# Redesigning a nanobody against a Castellaniella ferredoxin

The target was a ferredoxin from an unclassified Castellaniella.

Target sequence: MYIILTSKPGVYSATIRIGGTPIETYQYLFYGRCKAVFSLVRIDADIKIDIVEDTPPHIRNVVSSKFLDHFDTLDEARAELNHLVHFGGLDAVLQRCEPSGAVA

Starting nanobody (VHH), numbered sequentially along the chain: QVQLVESGGGLVQAGGSLRLSCAASGFTFSLATMAWYRQAPGKEREWVAAIIILTGNTKYADSVKGRFTISRDNAKNTVYLQMNSLKPEDTAVYYCYVDFLGDYWGQGTQVTVSA

Modelled complex:
Amino acid sequence: MYIILTSKPGVYSATIRIGGTPIETYQYLFYGRCKAVFSLVRIDADIKIDIVEDTPPHIRNVVSSKFLDHFDTLDEARAELNHLVHFGGLDAVLQRCEPSGAVA
Amino acid sequence: QVQLVESGGGLVQAGGSLRLSCAASGFTFSLATMAWYRQAPGKEREWVAAIIILTGNTKYADSVKGRFTISRDNAKNTVYLQMNSLKPEDTAVYYCYVDFLGDYWGQGTQVTVSA
Repeated sequence: MYIILTSKPGVYSATIRIGGTPIETYQYLFYGRCKAVFSLVRIDADIKIDIVEDTPPHIRNVVSSKFLDHFDTLDEARAELNHLVHFGGLDAVLQRCEPSGAVA
Repeated sequence: QVQLVESGGGLVQAGGSLRLSCAASGFTFSLATMAWYRQAPGKEREWVAAIIILTGNTKYADSVKGRFTISRDNAKNTVYLQMNSLKPEDTAVYYCYVDFLGDYWGQGTQVTVSA
């Protein structure tokens, strides 16, 4: 099954330590600025996600993937990501990139 | 489409309290960072408080720490600003702001604190 991890540059970074395999990563550009980084992640069971704030003191929270939407296929996860991009209209670009941490 | 509806503004005496609400719709609430800003006559818009919806973590401007509390109700897609110990200097139009996959602003609600 698949989940979408979201990081918001300047706000927080979402990372995983174990139990998930990042498959695809995308930058969401709004008026040329990266407002989000989405990672499509394959999981076999629910995992713990580290949410670390991008500003000092870099507060860390742990969030369970059980509270995220799950997708049966990678194509269903891609479809949801494209649906989210509709909020940006003509000024939004979804650009595939290498799996990486949040961009500040 | 993103909609932000502020409510709860009004006239209050110094030392009093008000609770502002921002009802949000048209986006995935859990992905948002939401904030309150305010603008007094003749001044620049200033940040007041923010909340990361996913974690519930909050931050405050120094001028309001200990007096204002930002909170969320995930079931109602709503953010609140509880304003206590109000001062005349808190008089402003208060704006709800959301950072979802773009920057979105409410139309504002007037808060007036009389001496």

All structures and binding outcomes here were computed rather than measured, so experiments might tell a different story.

## Round 1: D99P

Carrying D99P, the binder was predicted to attach to the target far less firmly. In the starting design, D99 in the binder's CDR3 loop formed a salt bridge with target K35 and a backbone hydrogen bond to target K8. With proline there, no reliable binding pose emerged.

Proline has no charge, lacks a backbone NH and restricts the shape of a loop, so it could have disturbed either interaction. The starting design remained the current lead.

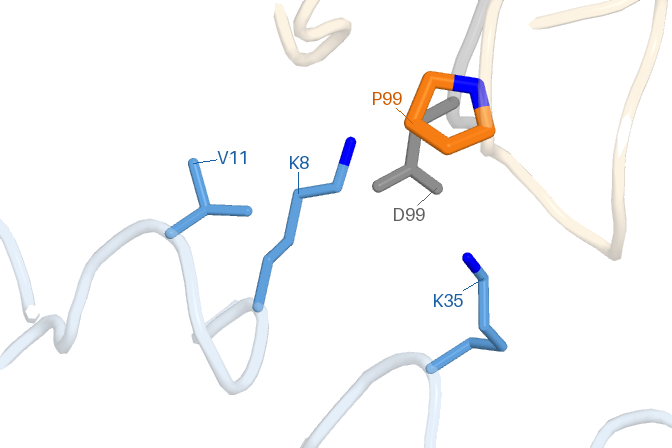
D99P laid onto the earlier design's pose, with the old side chain in gray, the new one in orange and target K8, V11 and K35 in blue. Throughout, dashed lines are the polar contacts of just the one model drawn; the text follows the consensus of the predictions, so the two can differ.

## Round 2: Y104W

The change was Y104W, and the predicted effect was a tighter hold on the target. Y104, in CDR3, had hydrogen-bonded to the backbone of target F87. Tryptophan gave up that bond and only grazed F87, while binder T33 in CDR1 gained a hydrogen bond to target K8.

The local contacts did not explain the gain, though the larger ring may have shifted how the binder sat. The Y104W design became the current lead.

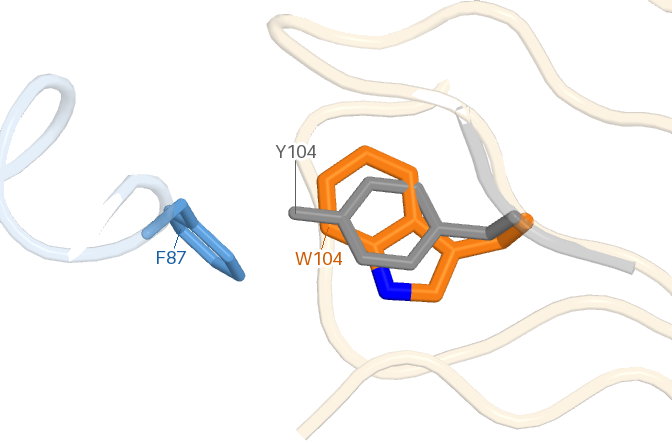
Y104W beside target F87.

## Round 3: N57H

N57H probably impaired binding severely, going by the prediction. N57, in CDR2, had hydrogen-bonded to target E53 and N61, and the histidine variant could not be placed on the target with confidence.

Asparagine's compact amide can donate and accept hydrogen bonds at once. Histidine can too, but its bulkier ring may have put the bonding atoms in unsuitable places. The change was dropped.

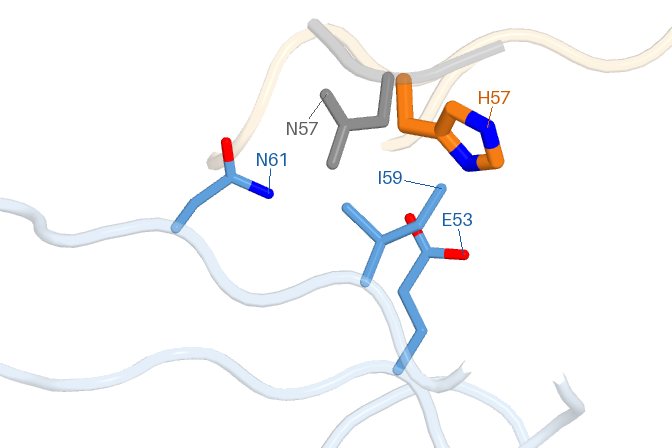
N57H with target E53, I59 and N61.

## Round 4: L31P/F100Y

As for L31P/F100Y, the binder ended up binding far worse in the model. In the current lead, L31 in CDR1 rested against target T6 and L84 and made a backbone hydrogen bond to target K8, while F100 in CDR3 leaned on target F87. The variant had no dependable pose.

Proline might have distorted the CDR1 backbone near K8, but this round alone could not separate the two changes. Neither was kept.

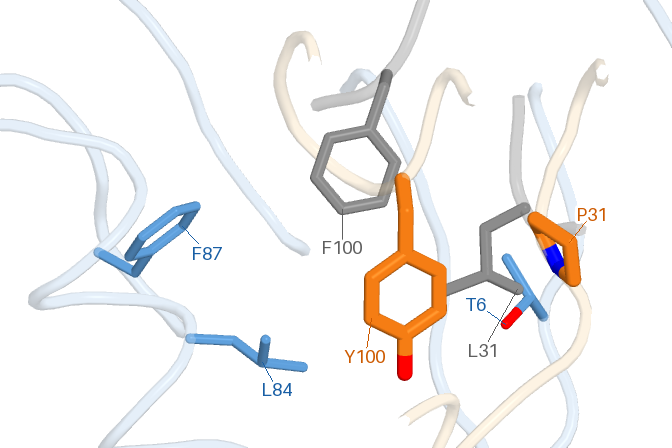
L31P/F100Y with target T6, L84 and F87.

## Round 5: L31T

When introduced into the current lead, L31T impaired predicted binding. Leucine's packing against target T6 and L84 and its backbone bond to target K8 gave way to faint contacts with T6, K8 and Y12 of the target. Binder D99 gained a salt bridge to K8, but binder T33 lost its hydrogen bond to that lysine.

Threonine is shorter and more polar than leucine, and likely could not cover the same surface. L31 stayed.

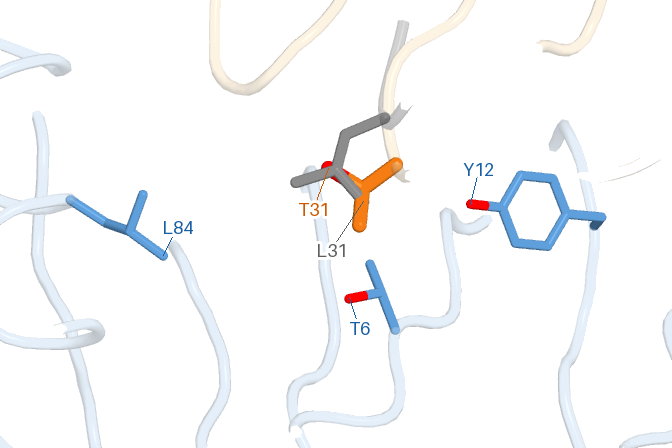
L31T with target T6, Y12 and L84.

## Round 6: N57D

The model said N57D greatly weakened the interface. Where binder N57 had hydrogen-bonded to target E53 and N61, aspartate left no trustworthy pose to inspect.

Aspartate is almost the same shape as asparagine, which pointed to chemistry as the cause. It removes the side chain's hydrogen bond donor and would bring a negative charge close to the negative E53. The current lead kept its asparagine.

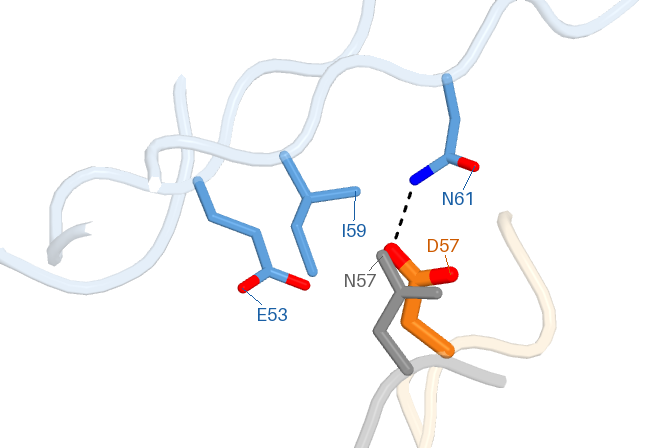
N57D with target E53, I59 and N61.

## Round 7: F100G/L101I

Carrying F100G/L101I, the binder was expected to attach far less firmly. Both positions lay in CDR3, where F100 had touched target F87, and L101 had nestled among target Y28, F38 and L84 with a backbone hydrogen bond to Y28. The variant found no convincing placement.

Glycine removes the ring and loosens the backbone, while isoleucine branches closer to the backbone than leucine does. Either could have spoiled the fit to this hydrophobic patch, and the pair was discarded.

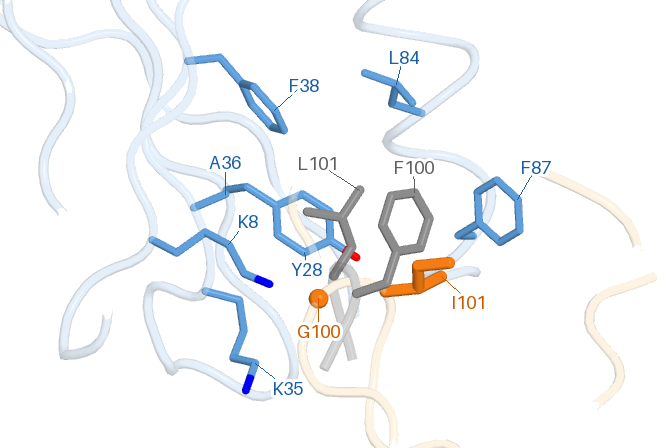
F100G/L101I laid onto the earlier design's pose, with target K8, Y28, K35, A36, F38, L84 and F87.

## Round 8: I52V/F100M

The changes were I52V/F100M, and the computed hold on the target was much looser. I52 in CDR2 had been tucked against target V11, Y12 and E53, and binder F100 against target F87. The variant's pose was too uncertain to read contacts from.

Both replacements were still hydrophobic, so shape may have mattered: valine is a carbon shorter, and methionine trades a flat ring for a flexible chain. Their effects could not be separated, and the current lead stood.

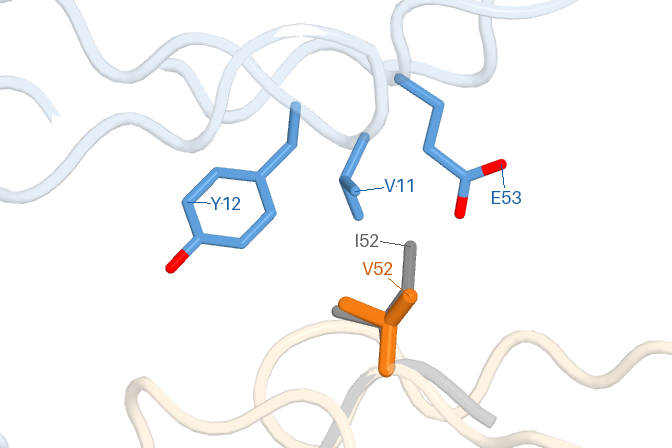
I52V with target V11, Y12 and E53.

## Round 9: D103E

D103E probably made little difference to binding, according to the model. D103 in CDR3 had formed a salt bridge with target K35, whereas the longer glutamate only brushed that lysine.

This suggested that the bridge contributed little, perhaps because binder D99 also paired with K35. With no clear gain, the current lead retained D103.

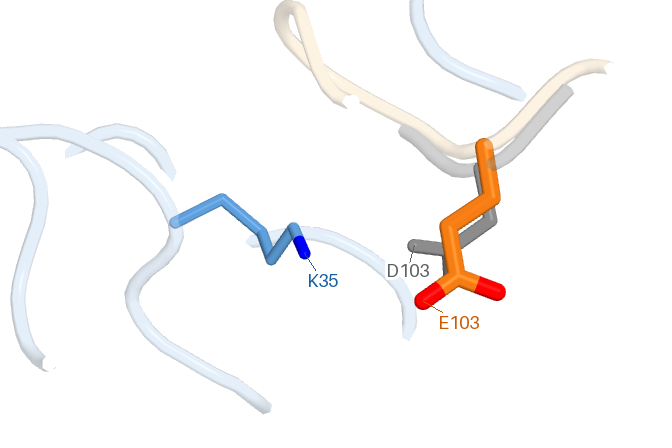
D103E beside target K35.

## Round 10: L31E/L54A

As for L31E/L54A, predicted binding ended up far worse. Binder L31 had covered target T6 and L84, and L54 in CDR2 had lain against target Y12 and I51. No credible pose came back for the variant.

Glutamate put a charge where a nonpolar side chain had fitted, and alanine cut away most of the other leucine. Lost hydrophobic contact at either site was a plausible cause. Both leucines stayed.

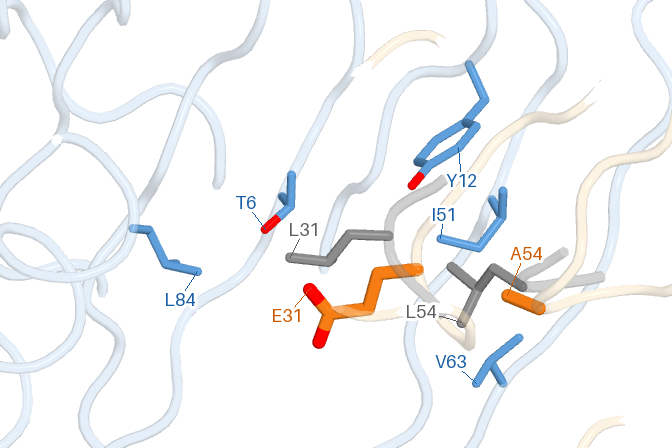
L31E/L54A laid onto the earlier design's pose, with target T6, Y12, I51, V63 and L84.

## Round 11: T55L

When introduced into the binder, T55L sharply impaired modelled binding. The binder's T55, in CDR2, had fitted against target I51 and N61, and the leucine variant could not be positioned reliably.

A greasier side chain might seem a good partner for I51, but leucine is also larger and lacks threonine's hydroxyl. The spot may have been too cramped or too polar for it. The change was not carried forward.

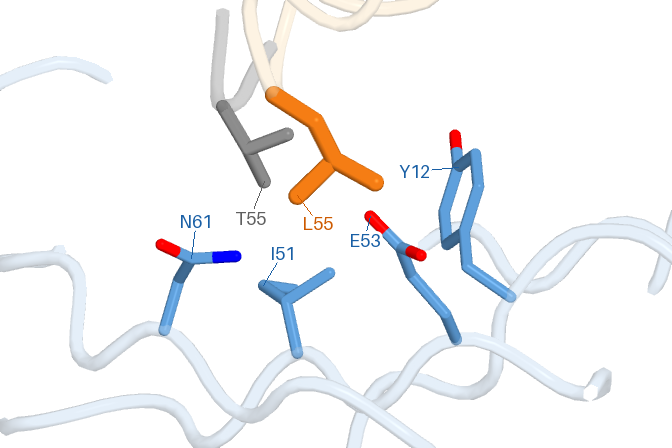
T55L with target Y12, I51, E53 and N61.

## Round 12: T55L/N57D

The model said T55L/N57D left the interface much weaker. These CDR2 positions had supplied packing against target I51 and N61 and hydrogen bonds to target E53 and N61, respectively. Again, there was no clear pose.

Each change had already fared badly alone, and nothing suggested that one compensated for the other. The current lead was unchanged.

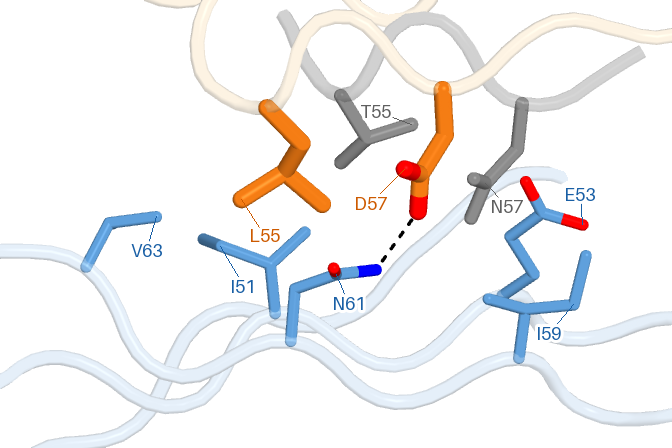
T55L/N57D with target I51, E53, I59, N61 and V63.

## Round 13: F100Y/D103G

Carrying F100Y/D103G, the binder was predicted to attach about as firmly as before. In CDR3, Y100 preserved the packing against target F87 and added a backbone hydrogen bond to target K8. G103 gave up the salt bridge to target K35, and binder T33 lost its bond to K8.

Gains and losses may have cancelled. Still, the result fitted a dispensable bridge at 103 and room for either aromatic ring at 100, making L31P the likelier culprit in round 4. The pair was not adopted.

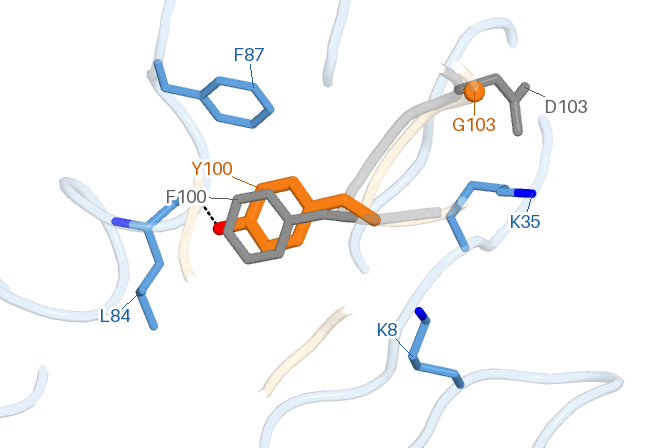
F100Y/D103G with target K8, K35, L84 and F87.

## Round 14: T33N/F100T

The changes were T33N/F100T, and the predicted hold was far looser. Binder T33 had hydrogen-bonded to target K8, and binder F100 had rested on target F87. The variant lacked a well-defined pose.

Asparagine could have altered the hydrogen bond geometry in CDR1, and a small threonine could hardly replace an aromatic face in CDR3. Neither explanation was tested alone, and both changes were dropped.

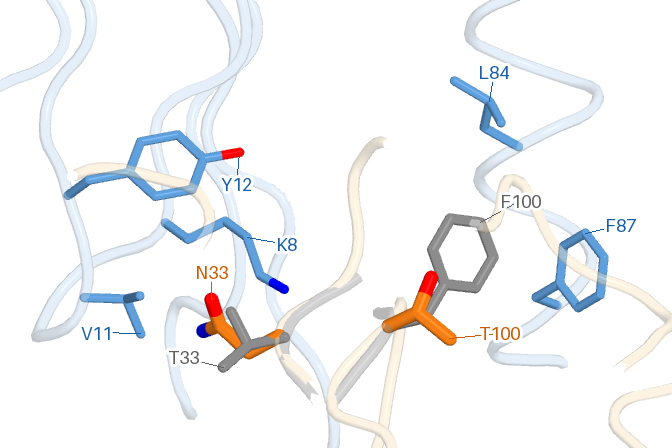
T33N/F100T laid onto the earlier design's pose, with target K8, V11, Y12, L84 and F87.

## Round 15: G26K/F100E

As for G26K/F100E, the binder ended up binding worse in the prediction. G26 in CDR1 had skimmed target F87, and binder F100 had packed against it. Neither replacement kept a lasting contact with the target, and the bond from binder T33 to target K8 disappeared.

Charged side chains are generally poor substitutes for nonpolar packing, which may explain the loss around F87, though each change's share was unknown. The current lead held.

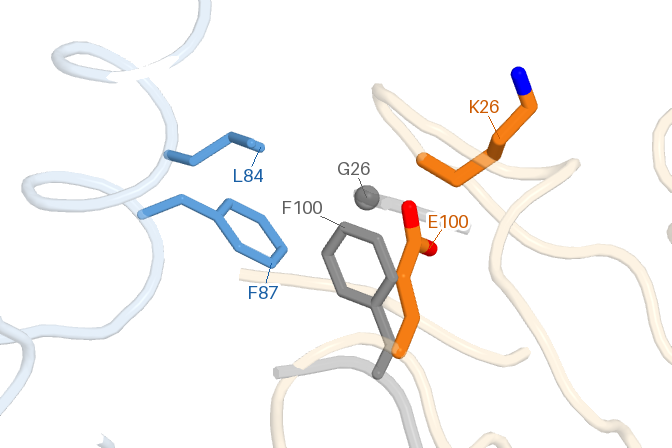
G26K/F100E with target L84 and F87.

## Round 16: F27V/L101M

When introduced together, F27V/L101M greatly improved predicted binding. In CDR1, F27 had packed against target F87, whereas V27 made no consistent contact. In CDR3, M101 kept leucine's backbone bond to target Y28 and its packing against target Y28, F38 and L84, and also reached F87.

Methionine's longer, unbranched side chain can bend to fit among aromatic rings, and the smaller valine may have made room for it. This round could credit only the pair, which joined Y104W in the current lead.

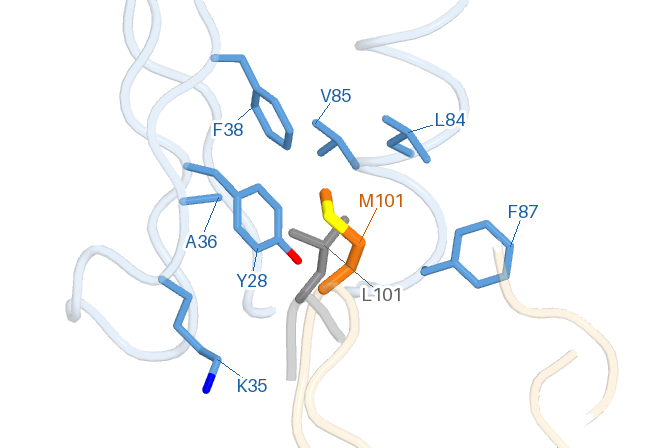
L101M with target Y28, K35, A36, F38, L84, V85 and F87.

## Round 17: G102N

G102N probably improved binding, going by the model. G102 in CDR3 had made only glancing contact with target F30 and K35. Asparagine settled against target F30 and G88 and hydrogen-bonded to the backbone of target F87.

The new side chain appeared to fill space that glycine left empty, while offering a polar partner to the target's backbone. G102N was added to the current lead.

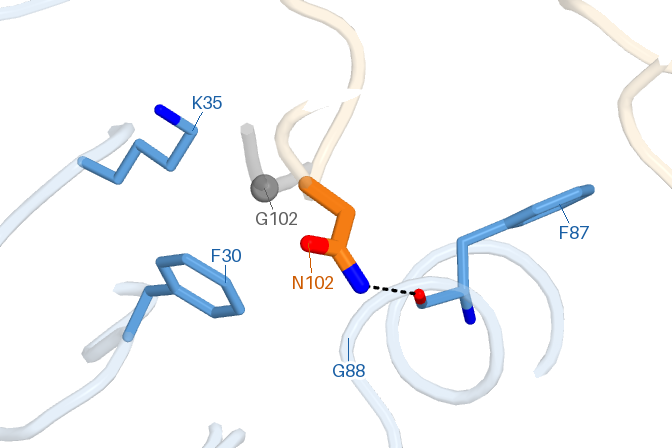
G102N with target F30, K35, F87 and G88.

## Round 18: M101L

The model said M101L weakened the interface by a wide margin. Back at binder position 101, leucine retained the backbone bond to target Y28 and the packing against target Y28, F38 and L84, but did not reach target F87.

This reversal isolated methionine's value, at least with V27 and N102 present in the binder, and its reach to F87 was the likeliest reason. Whether F27V helped on its own remained unknown. M101 stayed.

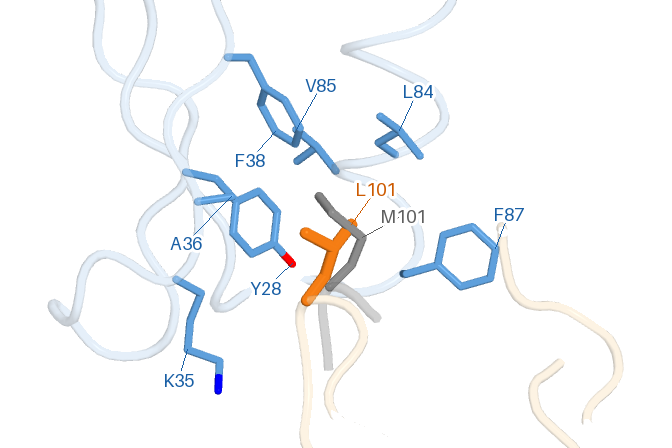
M101L with target Y28, K35, A36, F38, L84, V85 and F87.

## The final design

The best design came from round 17 and carried F27V/L101M/G102N/Y104W. It was predicted to bind far better than the starting nanobody, with a confidently modelled interface.

Final sequence: QVQLVESGGGLVQAGGSLRLSCAASGVTFSLATMAWYRQAPGKEREWVAAIIILTGNTKYADSVKGRFTISRDNAKNTVYLQMNSLKPEDTAVYYCYVDFMNDWWGQGTQVTVSA

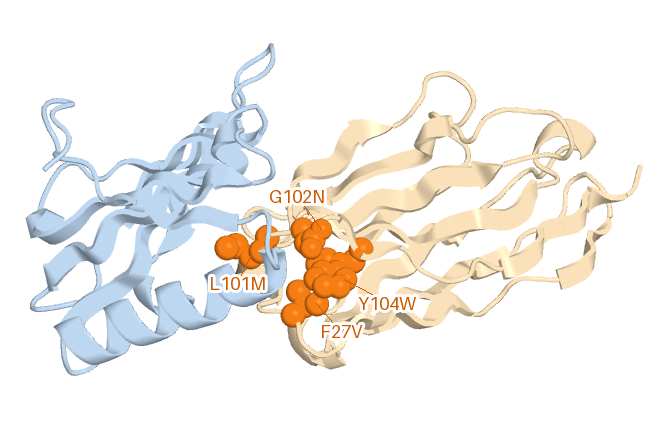
The whole final complex, with the target in pale blue, the binder in pale orange and the side chains that differ from the start as orange spheres.

## What this target wants from a binder

The predictions favored a CDR3 that covered the target's hydrophobic patch of Y28, F30, F38, L84 and F87. That meant a long, flexible methionine at binder position 101, an asparagine at 102 to bond with the target's backbone, and tryptophan at 104. An aromatic ring seemed preferred at 100, although that position was never changed alone. In the final model, binder V2, F100, M101 and W104 all gathered around target F87.

Elsewhere, they favored keeping the binder's original chemistry: nonpolar L31 against target T6 and L84, acidic D99 between target K8 and K35, compact T55 against target I51 and N61, and the neutral amide of N57 beside target E53 and N61. The binder's hydrophobic I52 and L54 flanked target Y12, its T33 bonded to target K8, and its K59 paired with target E53, though their individual worth was not isolated. Binder position 103 appeared more forgiving.

The predictions argued against proline at binder position 99, histidine or aspartate at 57, a bulky leucine at 55, a short polar side chain at 31, and a return to leucine at 101.